Q: The target is a response regulator receiver protein from Desulfovibrionaceae.

Target sequence: MPRILVVDDDPISRQVLRAMLEKEGHVVSEAEDGSKAIQNYDSALIDLVITDIFMPEKEGVQTVRELMKENPDVKIIAVSGGSSSANYDSLDWIKMFGVKYTFTKPFNSKAILAAVDDLLSQ

Starting binder: HDDDELLELIEEIFNELFQIFIEFMREHDDDDDDDVDRYYRLYYQLRQFIKRLRRRRRRRRRRRRQ

This is the structural model for those sequences.
């Protein structure tokens, strides 16, 4: 079974993601910030990371960079909770690193689940 | 104060309703996905509103101590 790590300091979106993913049969681990995400990340066990990139002070972009340093083949879906220009810059940087899927909160369930299925089918 | 008690009640009601929603998400048919998205949006927005109220309460407490 695929294992998915969800990184988000917002418990509302994190719990919603967990419920959506578990309903589809995925095994989910959680982290409330980027430091916990790096501690919990194990490339042998985690197949996909869904991370909020808008955590105060751009912690999410740094988390993506550190995960890619650990495993250049890591599969990532980025989620953004803000609409400020700082969030726009972060999304551009994330896509430049090869992240195929990005979403804004509150996200669409069918769209994010389809992205998960696409990445895990590879 | 009544404001502090009201905020605690609002947070308690929110948490109860949100847990009911989470259980609903786990058990509902795929046909309800649009409704799930609407409820998620509502709870997300309510959470942001509660955070704003908590910031206002913290600022009032600091002013009283100064």
């Amino acid at each position: 079974m695929p294992r998915i790590l969800v990184v988000d300091d917002d418990p509302i979106s994190r719990q919603v993601l967990r419920a959506m993913l578990e309903k589809e049969g995925h095994v989910v681990s959680e982290a409330e910030d980027g430091s916990k995400a790096i501690q919990n990340y194990d490339s042998a066990l985690i197949d996909l990371v869904i991370t909020d990139i808008f955590m105060p002070e751009k912690e999410g972009v740094q988390t993506v960079r550190e995960l890619m340093k650990e495993n250049p083949d890591v599969k990532i879906i980025a989620v953004s909770g803000g609409s400020s220009s700082a969030n726009y810059d972060s999304l551009d940087w994330i896509k430049m690193f090869g992240v195929k899927y990005t979403f804004t909160k509150p996200f669409n369930s069918k769209a994010i689940l389809a992205a998960v299925d696409d990445l895990l089918s590879q | 104060h009544d404001d502090d008690e009201l905020l605690e009640l609002i947070e308690e009601i929110f948490n109860e309703l949100f847990q009911i929603f989470i259980e609903f998400m786990r058990e509902h048919d795929d046909d309800d996905d649009d409704d799930v998205d609407r409820y998620y949006r509502l709870y997300y927005q309510l959470r942001q509103f509660i955070k704003r109220l908590r910031r206002r309460r913290r600022r009032r407490r600091r002013r009283r101590r100064q």

A: All structures and binding outcomes here are computed rather than measured, and may be mistaken.

Q: What happens when the binder takes Ile22Asp, Arg26Tyr, Tyr40Ile and Tyr43Phe?

A: Predicted affinity decreases sharply, with no reliable bound arrangement. In the starting binder, Ile22 on the first helix rests against target Gln15 and Val16, and Arg26 forms a salt bridge with target Glu22. On the second helix, Tyr40 covers target Val16, Pro106 and Phe107, while Tyr43 has no lasting contact. Placing a charge against Val16 and removing the ring at position 40 could both be costly.

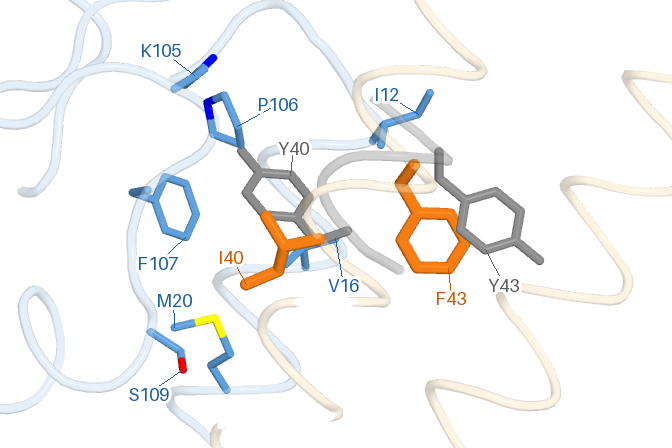
Binder substitutions Tyr40Ile and Tyr43Phe, old side chains in gray and new in orange, with target residues including Ile12, Val16 and Phe107 in blue. Throughout, dashed lines are the polar contacts of just the one model drawn; the text goes by what most predictions agree on, which may be fewer bonds.

Q: How about Arg26His with Arg41Gln?

A: The calculation strongly disfavors this mutant and cannot place it confidently. Binder Arg26 originally touches target Ala19 and pairs with Glu22, despite the nearby positive charge of target Arg18. A shorter, mostly neutral histidine would probably lose that pairing. Binder Arg41 lies against target Pro106, and its share in the outcome is unresolved.

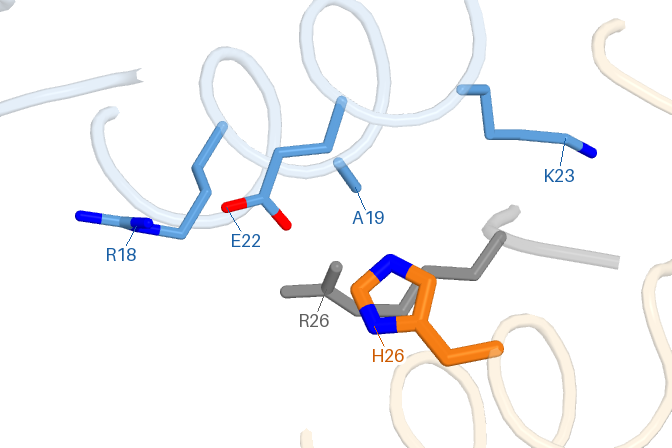
Binder Arg26His with target Arg18, Ala19, Glu22 and Lys23.

Q: What do Phe18Tyr and Tyr40Phe do?

A: They give a much poorer predicted binder, whose position on the target is uncertain. One adds a hydroxyl to a ring that meets target Ile12, Gln15 and Val16. The other removes the hydroxyl that hydrogen-bonds to target Ser13. Both keep an aromatic ring, but their effects cannot be separated here.

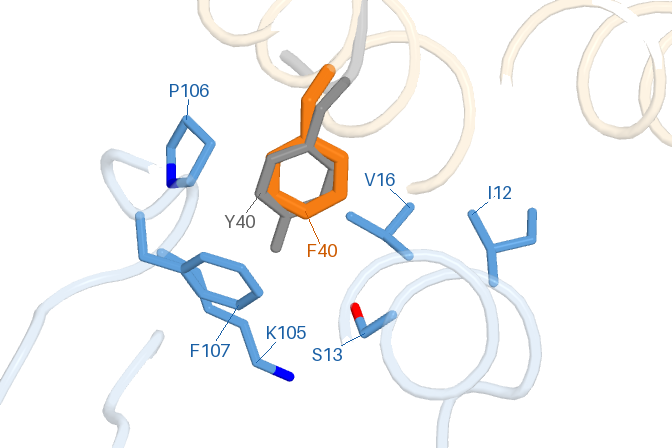
Binder Tyr40Phe near target Ser13, Val16, Pro106 and Phe107.

Q: And Phe18Tyr alone?

A: It is predicted to be strongly deleterious, so one added hydroxyl is enough to lose a dependable complex. Binder Phe18 sits against the nonpolar side chains of target Ile12 and Val16. A hydroxyl there may lack room, or may give up water without finding a hydrogen-bond partner.

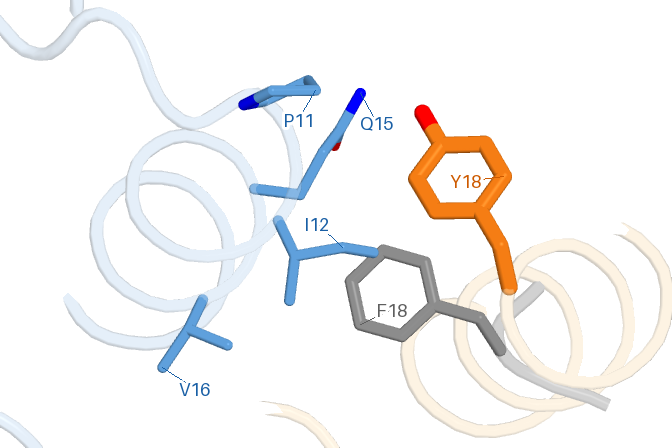
Binder Phe18Tyr with target Pro11, Ile12, Gln15 and Val16.

Q: What about Arg26Trp?

A: Predicted affinity decreases greatly, and no trustworthy structure emerges. Tryptophan cannot reproduce arginine's salt bridge with target Glu22, and its rigid rings may fit poorly beside target Ala19. Lost charge, added bulk or both could be responsible.

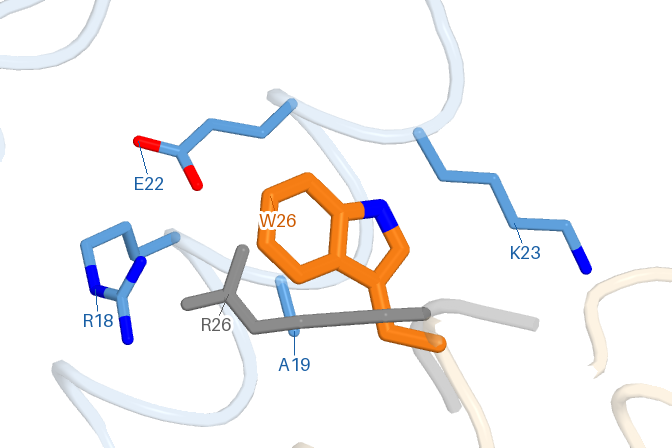
Binder Arg26Trp beside target Arg18, Ala19, Glu22 and Lys23.

Q: How do Phe18Ser, Tyr40Ile, Tyr44Phe and Gln48Met fare together?

A: They are heavily disfavored by the calculation, which leaves the new contacts undefined. Binder positions 18 and 40 lose the rings that meet target Val16. Position 44 loses the hydroxyl bonded to the backbone of target Gly81, whereas Gln48 only grazes target Asp10 to begin with. Reduced nonpolar coverage is a plausible cause.

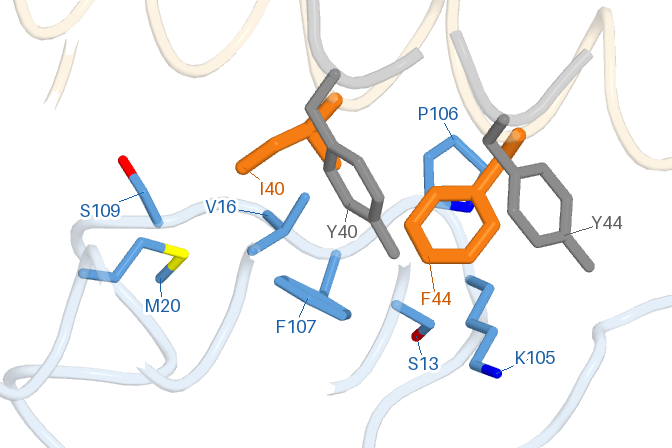
Binder Tyr40Ile and Tyr44Phe near target Val16, Lys105, Pro106 and Phe107.

Q: What comes of Phe14Met, Phe18Val, Tyr40Leu and Tyr44Trp?

A: This is a far poorer predicted binder, without a credible docking. Binder Phe14 and Phe18 normally share target Ile12, while Tyr40 and Tyr44 share target Pro106. The replacements are all hydrophobic, which suggests that shape or hydrogen bonding matters as well as oiliness.

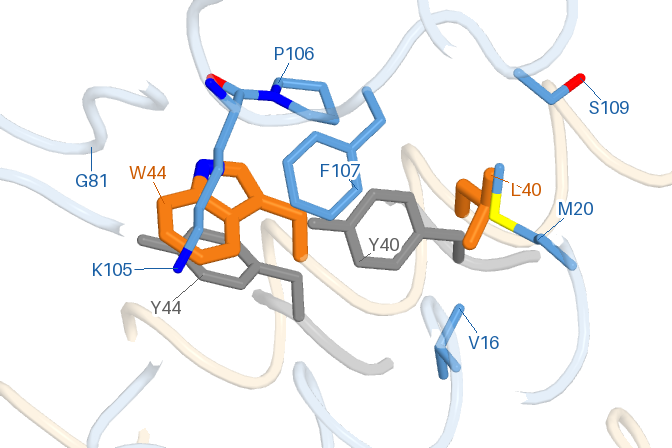
Binder Tyr40Leu and Tyr44Trp with target Val16, Gly81, Lys105 and Pro106.

Q: And Phe21Met, Met25Glu, Tyr40Phe and Arg47Gln?

A: The set is predicted to be highly deleterious, and its binding mode is unresolved. Binder Met25 nestles against target Val16, Ala19 and Met20, a nonpolar patch likely to suit glutamate badly. The blame may be shared, since binder Phe21 brushes target Val16, Tyr40 bonds to target Ser13 and Arg47 leans on target Ile12.

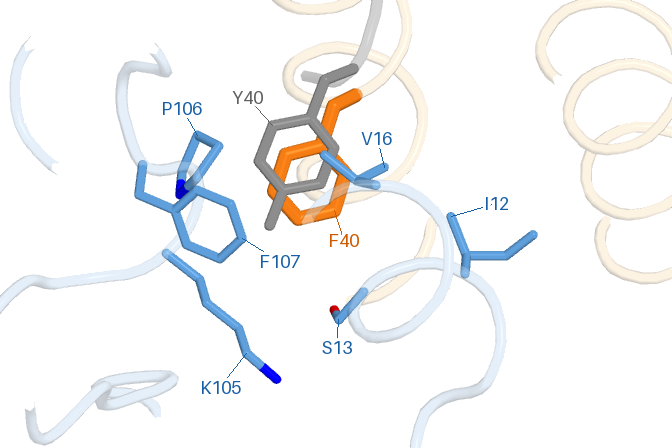
Binder Tyr40Phe among target Ile12, Ser13, Val16 and Phe107.

Q: What is the effect of Ile22Pro with Asp37Leu?

A: Predicted affinity decreases steeply, leaving no convincing complex. Proline lacks a backbone amide hydrogen and may distort the first helix where it meets target Gln15 and Val16. Leucine cannot make the hydrogen bonds that binder Asp37 forms with target Asn108 and Ser109, including the Ser109 backbone.

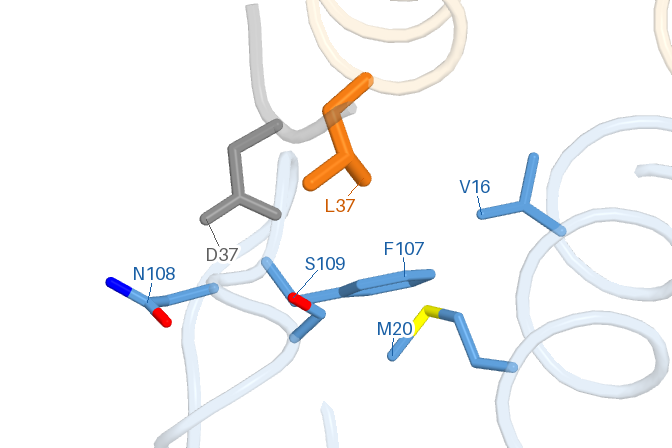
Binder Asp37Leu near target Phe107, Asn108 and Ser109.

Q: How about Phe14Glu, Glu27Gln, Asp30Arg and Arg41Lys?

A: The calculation disfavors them by a wide margin and finds no secure placement. Binder position 14 trades a ring against target Ile12 for a charge, a likely penalty. Position 30 swaps its salt bridge with target Lys23 for possible repulsion. The other substitutions look milder: binder Glu27 only skims that lysine, and position 41, by target Pro106, stays long and positive.

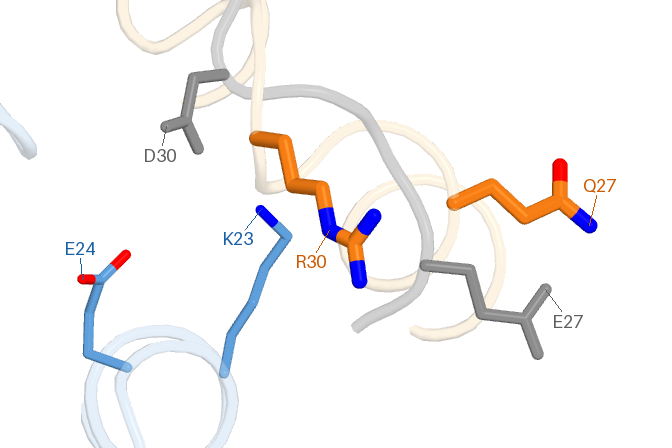
Binder Asp30Arg and Glu27Gln, overlaid on the starting design's pose, with target Lys23 and Glu24.

Q: What about Asp37Leu with Arg41Met?

A: The result is a much poorer predicted binder with no dependable structure, so the starting sequence remains the working design. Methionine could plausibly lie on target Pro106 as arginine does. Suspicion therefore falls on losing the hydrogen bonds to target Asn108 and Ser109, although Asp37Leu is not isolated.

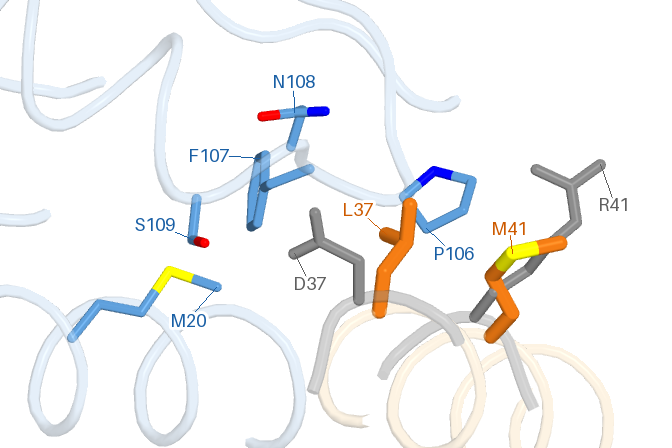
Binder Asp37Leu and Arg41Met with target Pro106, Asn108 and Ser109.

Q: What does Tyr43Phe do by itself?

A: It is predicted to be beneficial and enters the working design. Neither ring holds a steady contact with the target, so the effect may be indirect. Elsewhere, binder Lys51 gains a salt bridge with target Asp10, while Arg26 leaves target Ala19 and Tyr40 loses its hydrogen bond to target Ser13. The first mutant also contains Tyr43Phe, showing how a group can mask a favorable member.

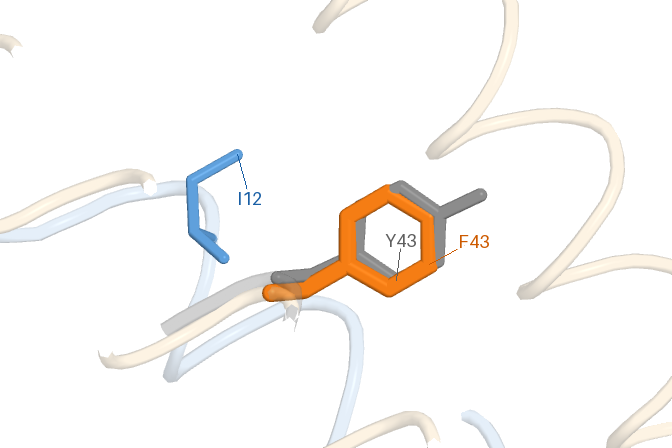
Binder Tyr43Phe with target Ile12.

Q: On that background, what do Met25Ile and Arg47Trp do?

A: Predicted affinity increases, and both are carried forward. Binder Ile25 covers target Val16, Ala19 and Met20, just as methionine does. Trp47 gives up arginine's salt bridge with target Asp10, but keeps target Ile12 and adds Pro11. Binder Lys51 also loses its bridge, while Tyr40 settles against target Ser13 and regains that hydrogen bond. Broader nonpolar contact may outweigh the lost charge pairs, though neither substitution earns sole credit.

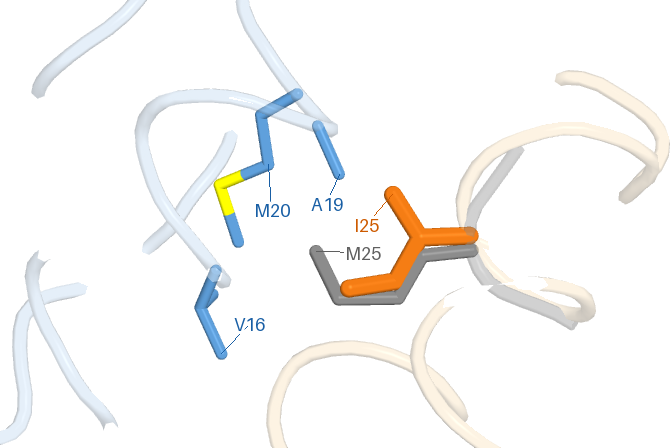
Binder Met25Ile against target Val16, Ala19 and Met20.

Q: And Leu17Gly with Arg58Glu?

A: The pair is predicted to be neutral, and the working design is unchanged. These binder positions, one on each helix, make no persistent target contact before or after. That may be why a helix-weakening glycine and a charge reversal register so little.

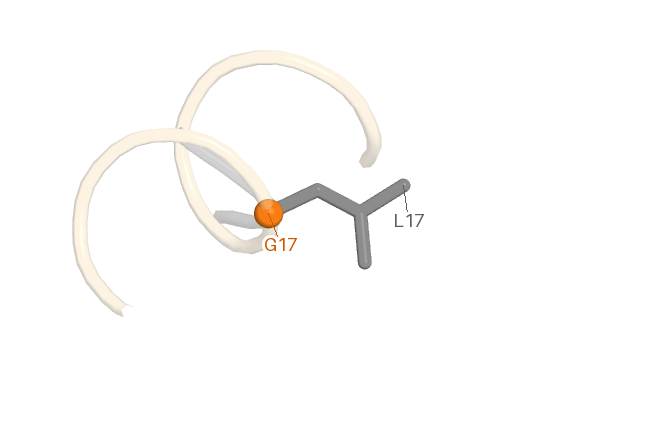
Binder Leu17Gly, with no target residue near enough to draw.

Q: How do Asp30Thr and Arg41Val compare with the working design?

A: Predicted affinity is about the same, and neither is kept. Binder Thr30 loses the salt bridge to target Lys23, while Val41 still rests on target Pro106. This suggests that the bridge is dispensable and that the proline contact needs only a hydrocarbon surface.

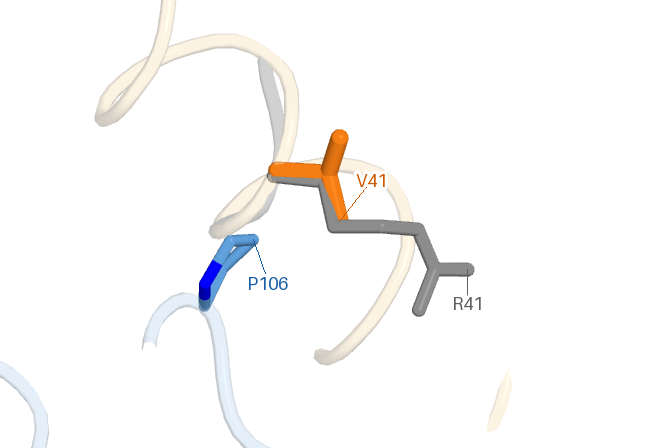
Binder Arg41Val beside target Pro106.

Q: What about His28Ser, Asp33Ser, Asp35Ile and Leu46Val?

A: The calculation favors this mutant, which becomes the working design. In the binder's loop, His28 lies against target Lys23 and makes a backbone hydrogen bond to it, whereas Ser28 hardly reaches it. Ser33 retains contact with target Lys110, and positions 35 and 46 have no stable target partners.

Elsewhere, binder Arg26 returns to target Ala19, Tyr40 reaches target Ile12 and Tyr44 meets target Asp10, while Asp30 loses its bridge to target Lys23. A small shift in seating may be responsible, but the contacts do not single out a substitution.

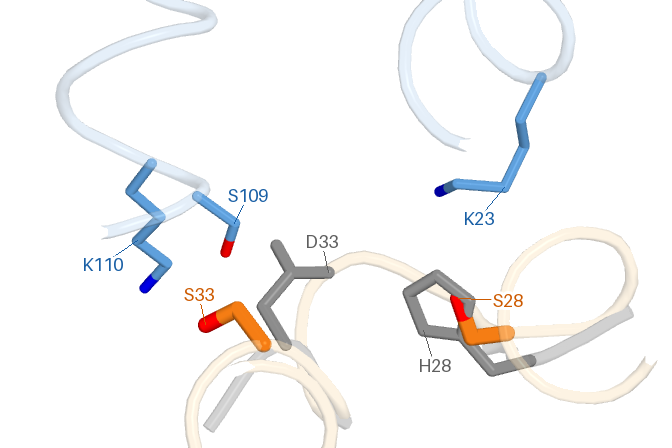
Binder Asp33Ser and His28Ser with target Lys23, Ser109 and Lys110.

Q: What happens with Phe21Asn, Ile22Met, Val36Tyr and Phe43Met?

A: They are predicted to be strongly deleterious and are not retained. Binder Asn21 loses a faint contact with target Val16, Met22 keeps target Gln15 and Val16 but loses Ala19, and Met43 still only grazes target Ile12. Binder Gln19 also loses its hydrogen bond to target Gln15, and Arg26 parts from target Ala19 and Glu22.

There are gains: binder Tyr36 lies on target Met20 and Ser109, where valine only brushes Met20, Trp47 hydrogen-bonds to target Asp10, and Ile25 makes a backbone hydrogen bond to target Lys23. These apparently cannot offset the loosening along the first helix.

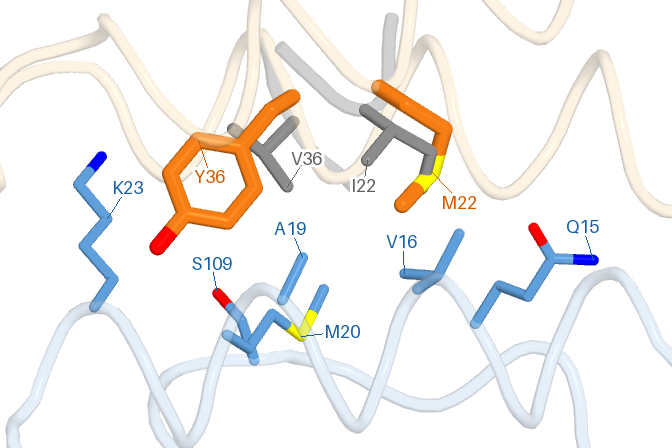
Binder Ile22Met and Val36Tyr near target Gln15, Val16, Ala19, Met20 and Ser109.

Q: Which design is best overall?

A: The one carrying Met25Ile, His28Ser, Asp33Ser, Asp35Ile, Tyr43Phe, Leu46Val and Arg47Trp. It is a far better predicted binder than the start, with a confidently modelled interface.

Final sequence: HDDDELLELIEEIFNELFQIFIEFIRESDDDDSDIVDRYYRLFYQVWQFIKRLRRRRRRRRRRRRQ

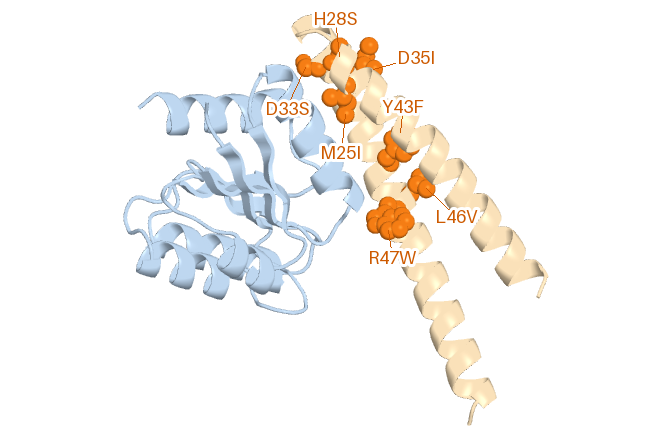
The whole final complex, target in pale blue and binder in pale orange, with side chains that differ from the start as orange spheres.

Q: What does this target want from a binder?

A: The predictions favor close nonpolar coverage of target Pro11, Ile12, Val16, Ala19 and Met20, supplied by binder Phe14, Phe18, Ile22, Ile25 and Trp47. Binder Tyr40 spans that helix and the target loop around Pro106, where Tyr44 joins it. The favored designs also keep polar partners: binder Gln19 for target Gln15, Arg26 for target Glu22, and Asp37 for target Asn108 and Ser109. At binder position 43, phenylalanine is preferred to tyrosine, while positions 30 and 41 tolerate threonine and valine together.

The clearest substitutions to avoid are Phe18Tyr and Arg26Trp, each strongly disfavored alone. Less certainly, because the evidence comes from combinations, the predictions also argue against acidic residues at binder positions 14, 22 and 25, proline in the first helix, leucine at 37 and replacing Tyr40.